# Side-chain changes in a nanobody designed against UPF0235 protein FI711_00055

The target is UPF0235 protein FI711_00055, from the SAR202 cluster.

Target sequence: MPLKKSESPQLPEAQSKEARCVLKVRVQAKASKNLVEGYVGDTFRLQVTAPPENGKANAAVIALLAAALDINRSRLTIIKGTRSRDKIVGVESLTLEEAGRRLTSATQ

Starting nanobody, numbered sequentially along the chain: QVQLQESGGGLVQAGGSLRLSCAASGRTFSSYNMGWFRQAPGKEREFVAAIYANFPLTKYVDSVKGRFTISRDNSKNTVYLEMNSLKPEDTAVYYCGAVDYLRSRIISAEDYDYWGQGTQVTVSS

Predicted complex (target, then binder):
């Protein structure tokens, strides 16, 4: 079935707000607290209390990152590492520099 | 539903300290992210500090970092704002706000569902 999208001009979004980035994240599941630990090298480390099964840890990772970045959860997607402690998370409408600034502020 | 009541405001000299309290009643306090906002005459309500229910995370506006501390005591259904090294520009009505713990954004006033009545803080030179 061909796409029915005929002429939607999405260029204004791409020109002004299509800043996107990916974050390298290392996750400890079944931890005692939900906690942002901070960067080690280029990797942001965090812990979640949720267990790894049934997507629970992934949902908790998204919730904690969304809080740390102060954005809606819908702007975050796990791109790689759904079943791994080492994940790549996509962030919509945020540059890597700004995401890094917000994450650094969240680690206190 | 949660009902919020601020207290602890007053008149203080520059350099002084105040501790604001926000007592919550109604539904479970531990299910809410809590924030402090302030509004000076003729200005929009400005974010001051916020604390999450389920994460050990706090957020502050830059102008109060190092001077203000937000904390919560779930056993007393209360959130606090410890304000030190007060400046005349901190003069405002301070409001406590609450939003469901599932909401990830807490620094924008428009995302909050419940508000207290406010407490006046006046910092004289």
């Amino acid at each position: 079935m061909p796409l029915k999208k005929s002429e939607s001009p999405q260029l204004p979004e791409a020109q002004s707000k299509e800043a996107r980035c990916v974050l390298k994240v290392r996750v400890q599941a079944k931890a005692s607290k939900n906690l942002v630990e901070g960067y080690v090298g280029d990797t942001f480390r965090l812990q979640v209390t949720a267990p790894p099964e049934n997507g629970k840890a992934n949902a908790a990772v998204i919730a904690l990152l969304a809080a740390a970045l102060d954005i809606n959860r819908s702007r975050l997607t796990i791109i790689k590492g759904t079943r791994s402690r080492d994940k790549i998370v996509g962030v919509e409408s945020l540059t890597l520099e700004e995401a890094g600034r917000r994450l650094t502020s969240a680690t206190q | 539903q949660v009902q919020l009541q601020e207290s602890g405001g007053g008149l203080v000299q520059a350099g002084g300290s105040l501790r604001l309290s926000c007592a919550a009643s109604g539904r479970t306090f531990s299910s809410y992210n809590m924030g402090w906002f302030r509004q000076a005459p003729g200005k929009e309500r400005e974010f001051v500090a916020a604390i999450y229910a389920n994460f050990p995370l706090t957020k502050y506006v830059d102008s109060v970092k190092g001077r203000f501390t937000i904390s919560r005591d779930n056993s007393k259904n209360t959130v606090y704002l410890e304000m030190n090294s007060l400046k005349p520009e901190d003069t405002a009505v301070y409001y406590c706000g609450a939003v469901d713990y599932l909401r990830s954004r807490i620094i924008s006033a428009e995302d909050y569902d419940y508000w207290g009545q406010g407490t006046q803080v006046t910092v004289s030179s």

Every gain, loss or neutral effect described here, like every structure, is a computational estimate rather than a measurement.

## Round 1: Y52→T, N54→T and L102→Y

Together, Y52→T, N54→T and L102→Y are predicted to be strongly deleterious. In the starting nanobody's CDR2, Y52 rests against target A67 and hydrogen-bonds to its backbone, while N54 only grazes target N34. In CDR3, the backbone of L102 bonds to target R73. The variant cannot be placed reliably on the target. Threonine may be too short to replace Y52, but the three effects cannot be separated.

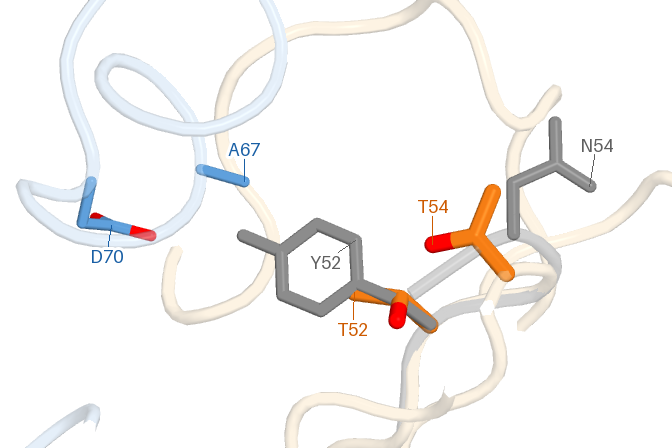
Y52→T and N54→T overlaid on the earlier pose near target A67 and D70, with old side chains gray, new ones orange and target residues blue. Each close-up shows one of several predicted models, with close polar atoms joined by dashes; only those that persist from model to model count as bonds in the text.

## Round 2: F55→I

With F55→I, the nanobody underperforms the starting design in silico by a wide margin. The CDR2 phenylalanine lies across target N34, A63, L64 and A67, a largely nonpolar patch, and its replacement leaves no dependable model of the complex. Isoleucine is also hydrophobic, but with the rest of the nanobody unchanged, its smaller, branched side chain may cover the patch poorly.

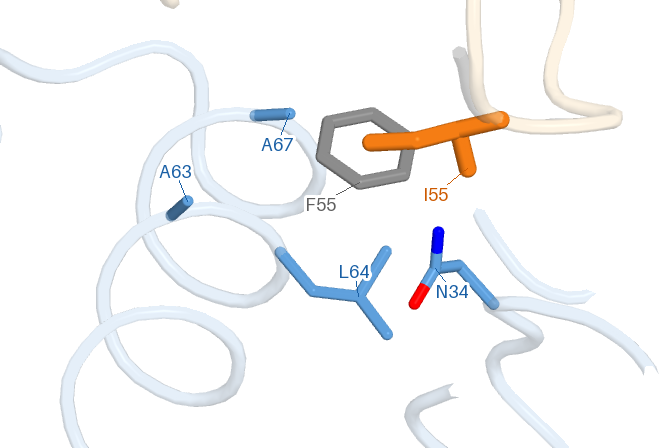
F55→I overlaid on the earlier pose, with target N34, A63, L64 and A67.

## Round 3: S104→T

The CDR3 change S104→T is expected to enhance affinity greatly. Serine touches target A66 and hydrogen-bonds to the backbone of target I71. Threonine preserves both interactions and also reaches target A67 and R73, while in CDR2, P56 gains contact with target L35. The added methyl group plausibly fills space against the target's helix without sacrificing the hydroxyl. This variant becomes the best design so far.

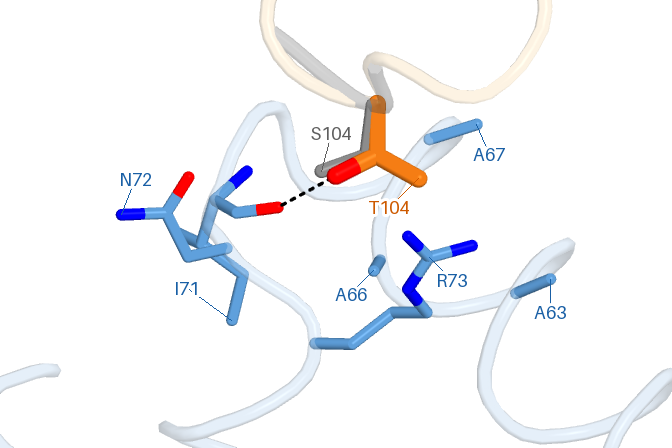
S104→T among target A63, A66, A67, I71, N72 and R73.

## Round 4: Y52→G, K59→Y and I107→N

The calculation heavily disfavors the combination of Y52→G, K59→Y and I107→N, and yields no credible pose for it. Before the changes, Y52 and K59 of CDR2 both bond to the backbone of target A67. K59 also forms a salt bridge with target D70, against which I107 of CDR3 rests. Removing a ring, a positive charge and a hydrophobic side chain together probably undermines this region, although their individual shares are unknown.

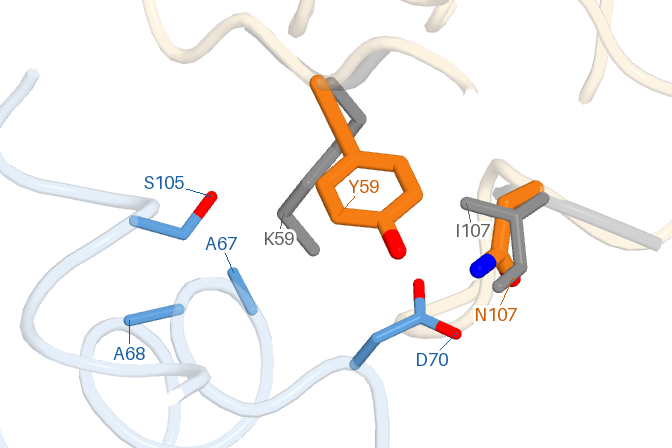
K59→Y and I107→N overlaid on the earlier pose, with target A67, A68, D70 and S105.

## Round 5: R105→Q

R105→Q is computed to be unfavorable relative to the best design so far. The CDR3 arginine lies along target D70 and I71. Glutamine touches both, and target N72 as well, but the nanobody shifts position. The contacts alone do not explain the decline, though a long, positive side chain may suit the surroundings of the acidic D70 better than a shorter, neutral one.

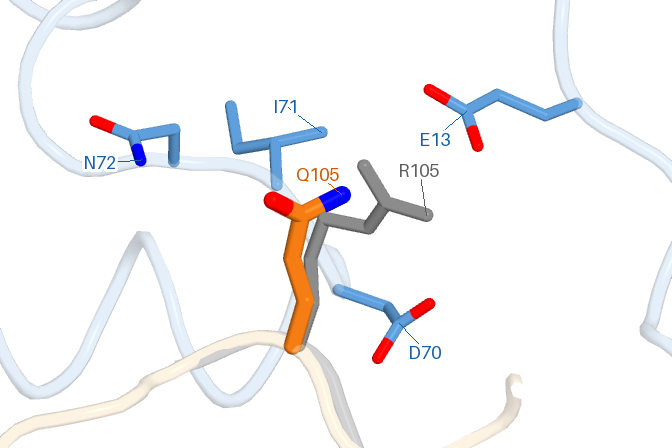
R105→Q with target E13, D70, I71 and N72, the old binder overlaid on the new pose.

## Round 6: F55→I and P56→V

The CDR2 pair F55→I and P56→V outperforms the best design so far in silico. Of the phenylalanine's broad footprint, I55 retains only target L64. Where P56 leaned on target N34 and L35, V56 touches target K33 and forms a backbone-to-backbone hydrogen bond with N34. The backbone of the nanobody's N54 now bonds to target N34 too, and R105 gains a hydrogen bond to target N72.

Unlike proline, valine has a backbone NH and allows the loop more freedom, which may let CDR2 trade ring packing for backbone pairing. This could explain the contrast with round 2, although T104 is also new since then and P56→V is not tested alone. Both changes are carried forward.

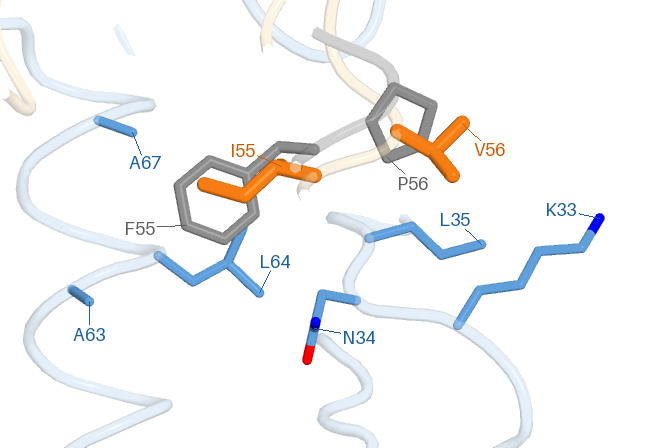
F55→I and P56→V beside target K33, N34, L35, A63, L64 and A67.

## Round 7: I107→K

I107→K is predicted to be essentially neutral. Lysine rests against target D70 as isoleucine does, but forms no salt bridge despite its charge. Elsewhere, T104 gains contact with target A63, and R105 loses its bond to target N72. This CDR3 position seems to offer mainly a hydrocarbon surface, which either residue can supply. I107 is retained.

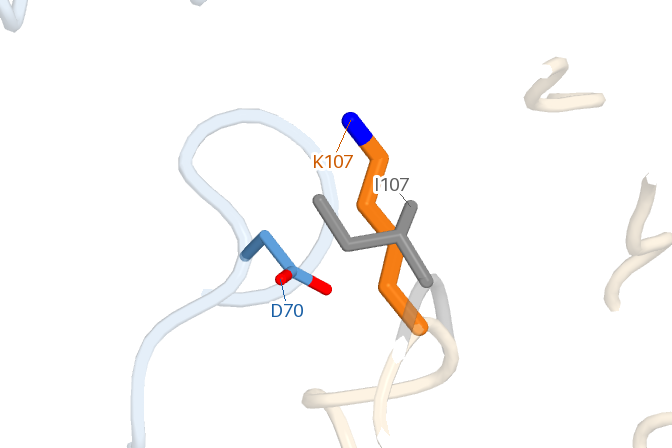
I107→K next to target D70.

## Round 8: L57→F, R105→T and I106→P

Introducing L57→F, R105→T and I106→P is expected to reduce affinity sharply, and no trustworthy pose emerges. In the best design so far, L57 of CDR2 sits against target A67 and A106, R105 runs along target D70 to N72, and the backbone of I106 bonds to target D70. Phenylalanine might crowd the alanines, threonine lacks arginine's reach, and proline cannot donate a backbone hydrogen bond. Any of these could contribute.

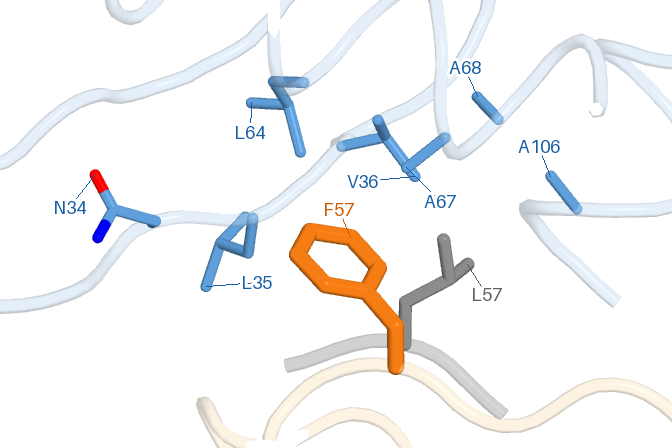
L57→F overlaid on the earlier pose, with target N34, L35, V36, L64, A67, A68 and A106.

## Round 9: N54→Q, R105→Y and I107→A

The set N54→Q, R105→Y and I107→A underperforms markedly in silico. Q54 keeps the backbone bond to target N34, but Y105 touches only D70 of the target's D70–N72 loop, and A107 makes no lasting contact. As the nanobody shifts, T104 picks up target A63, while the bonds from Y52 to target A67 and from I106 to target D70 disappear. The pattern points toward the CDR3 changes without isolating either.

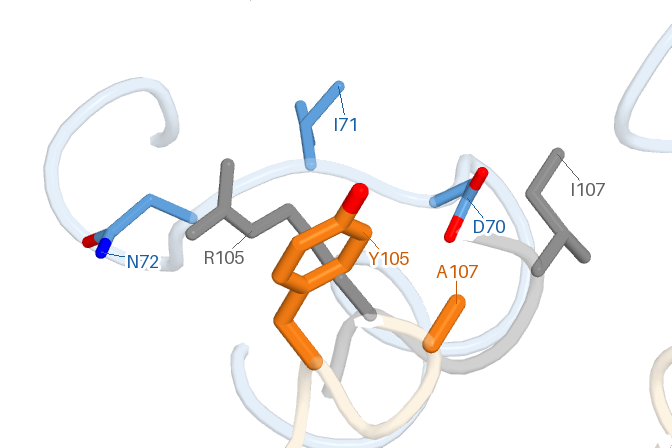
R105→Y and I107→A facing target D70, I71 and N72.

## Round 10: L102→S

The calculation shows no real preference for or against L102→S. This CDR3 residue bonds to target R73 through its backbone, and serine does so just as leucine does. A main-chain interaction would explain why a small polar side chain can replace a larger hydrophobic one. The best design so far keeps L102.

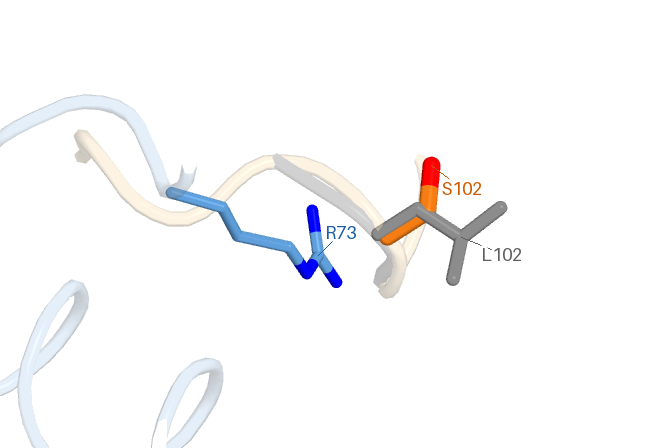
L102→S near target R73, the old binder overlaid on the new pose.

## Round 11: R105→F

On its own, R105→F is computed to be highly unfavorable. Phenylalanine keeps contact with target D70 but gives up target I71 and N72, including the hydrogen bond. The nanobody moves, again losing the bonds from Y52 to target A67 and from I106 to target D70. The resemblance to round 9 suggests that a rigid ring cannot follow this target loop as the flexible, polar arginine does.

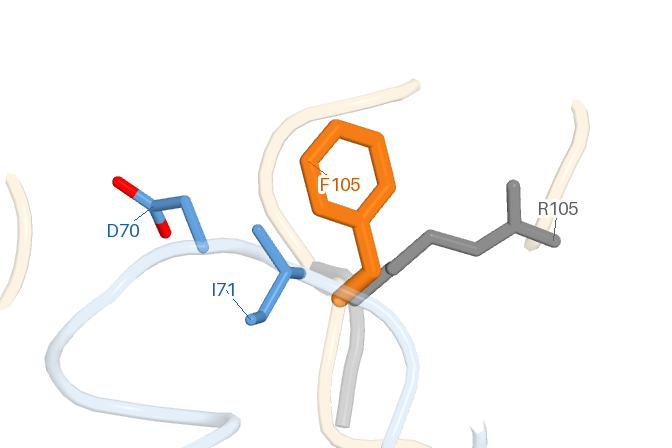
R105→F with target D70 and I71, the old binder overlaid on the new pose.

## Round 12: K59→G

A large loss of affinity is predicted for K59→G. Glycine removes both the salt bridge to target D70 and the hydrogen bond to the backbone of target A67, and the complex can no longer be modelled with confidence. The lysine's amino group probably anchors CDR2 at the end of the target's helix, although glycine may also loosen the nanobody's own backbone.

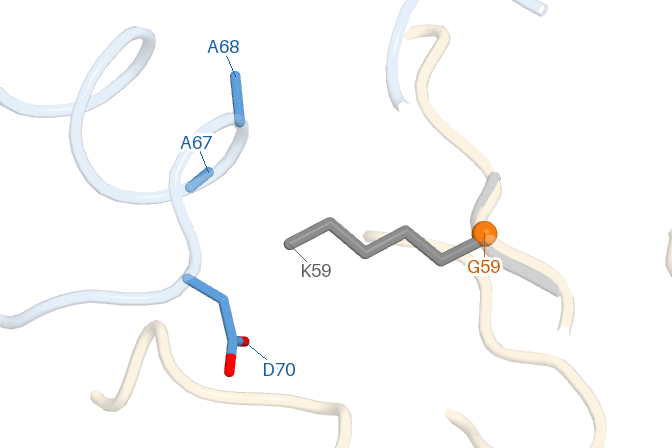
K59→G overlaid on the earlier pose, with target A67, A68 and D70.

## Round 13: T104→M

T104→M performs about as well in silico as the best design so far. Methionine loses the hydrogen bond to the backbone of target I71, but keeps target A66, A67 and R73 and extends to target A63. Wider nonpolar contact appears to compensate for the missing hydroxyl, so that bond is not indispensable. Threonine stays in place.

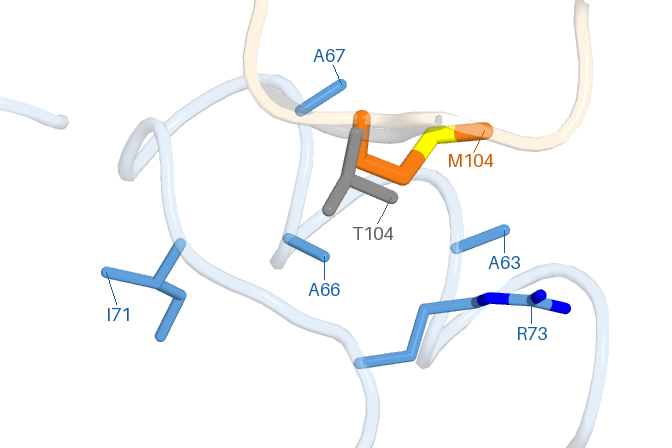
T104→M among target A63, A66, A67, I71 and R73, the old binder overlaid on the new pose.

## Round 14: V56→A and T104→I

Paired, V56→A and T104→I are strongly disfavored by the calculation. A56 preserves the backbone bond with target N34 and touches target L35 instead of K33. I104 retains target A66 and A67 but loses R73 and the bond to I71. The pose shifts, breaking the bonds from L102 to target R73 and from R105 to target N72. Isoleucine offers neither threonine's hydroxyl nor methionine's flexibility, which may matter, but V56→A could share the responsibility.

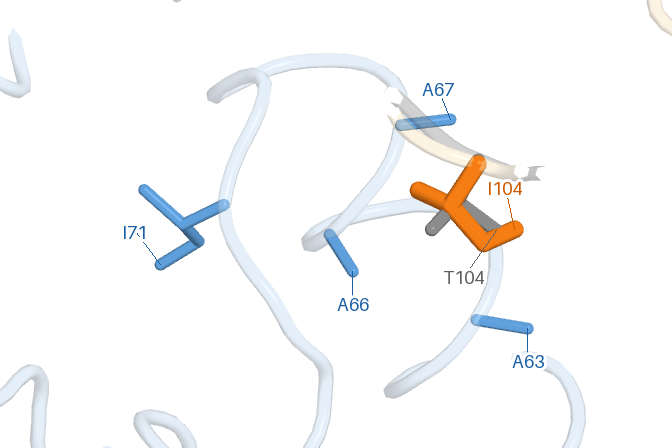
T104→I with target A63, A66, A67 and I71, the old binder overlaid on the new pose.

## Round 15: Y52→L

The single change Y52→L is predicted to be severely deleterious. Tyrosine lies against target A67 and bonds to its backbone, whereas the leucine variant finds no convincing placement. Hydrophobicity alone seems insufficient here. The ring's shape and reach may be what counts, consistent with the poor predictions for the variants containing T52 and G52.

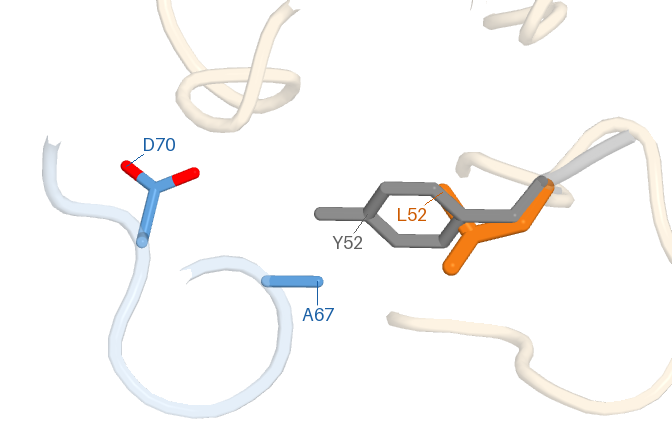
Y52→L overlaid on the earlier pose, with target A67 and D70.

## Round 16: R103→A, I106→T and S108→A

The CDR3 changes R103→A, I106→T and S108→A are together expected to enhance affinity. Positions 103 and 108 have no persistent target contact before or after, and T106 preserves the backbone bond to target D70. Y52 even loses its hydrogen bond to target A67, while still touching that residue. The contacts do not account for the gain, which might arise within the loop itself. All three changes enter the best design so far.

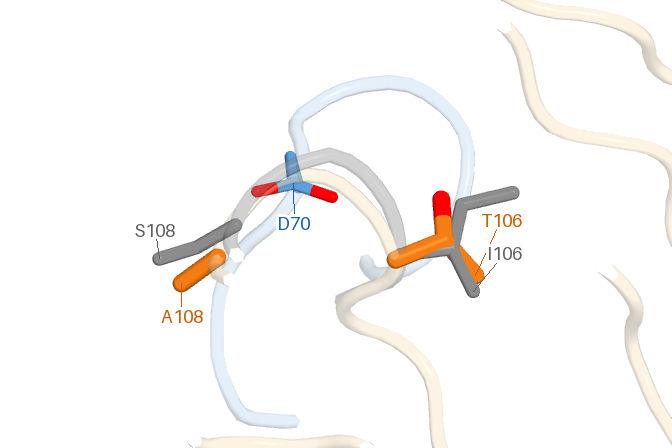
I106→T and S108→A near target D70.

## Round 17: L57→F, T104→L and R105→V

With L57→F, T104→L and R105→V, the design is computed to be far less favorable, and its position on the target is unresolved. The changes replace the leucine against target A67 and A106, the threonine bonded to target I71 and the arginine bonded to target N72. Neither leucine nor valine can make those side-chain bonds, and phenylalanine adds bulk. No single cause is established, though losing R105 is also unfavorable when tested alone.

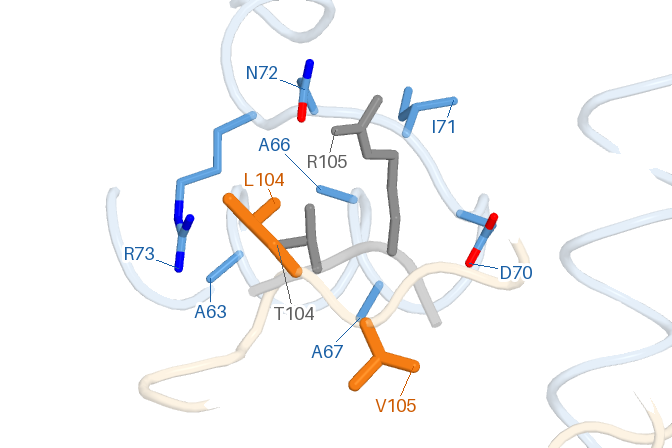
T104→L and R105→V overlaid on the earlier pose, with target A63, A66, A67, D70, I71, N72 and R73.

## The resulting design

The best design overall is that of round 16, which carries F55→I, P56→V, R103→A, S104→T, I106→T and S108→A. It far outperforms the starting nanobody in silico, and its interface is modelled with confidence.

Final sequence: QVQLQESGGGLVQAGGSLRLSCAASGRTFSSYNMGWFRQAPGKEREFVAAIYANIVLTKYVDSVKGRFTISRDNSKNTVYLEMNSLKPEDTAVYYCGAVDYLATRTIAAEDYDYWGQGTQVTVSS

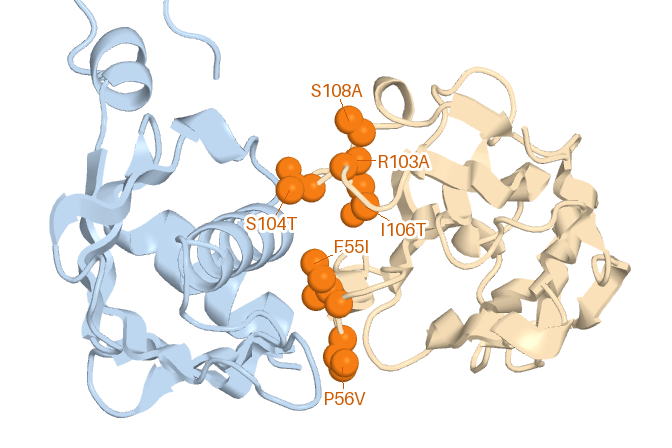
The final complex, with the target pale blue, the binder pale orange and side chains that differ from the start as orange spheres.

## What the predictions favor against this target

The modelled interface centers on the target's A63–A68 helix and the D70–R73 stretch that follows it. Here the predictions favor tyrosine at nanobody position 52, against target A67, and lysine at 59, pairing with target D70. At 105 they favor the long, polar arginine, which follows target D70 to N72. Position 104 benefits from slightly more bulk than serine, with threonine and the flexible methionine faring similarly.

At the target's K33–L35 segment, the calculation favors backbone bonds from nanobody positions 54 and 56, with I55 and V56 introduced together. L57 covers target A67 and A106, and framework K65 adds a hydrogen bond to target S105. Nanobody positions 102 and 106 act through their backbones and allow some side-chain variation, while 107 accepts isoleucine or lysine.

The changes to avoid, on these predictions, are replacing Y52 or K59, placing a ring or glutamine at 105, and making F55→I alone in the starting design. F57, I104, L104 and P106 also warrant caution, although each appears only alongside other changes.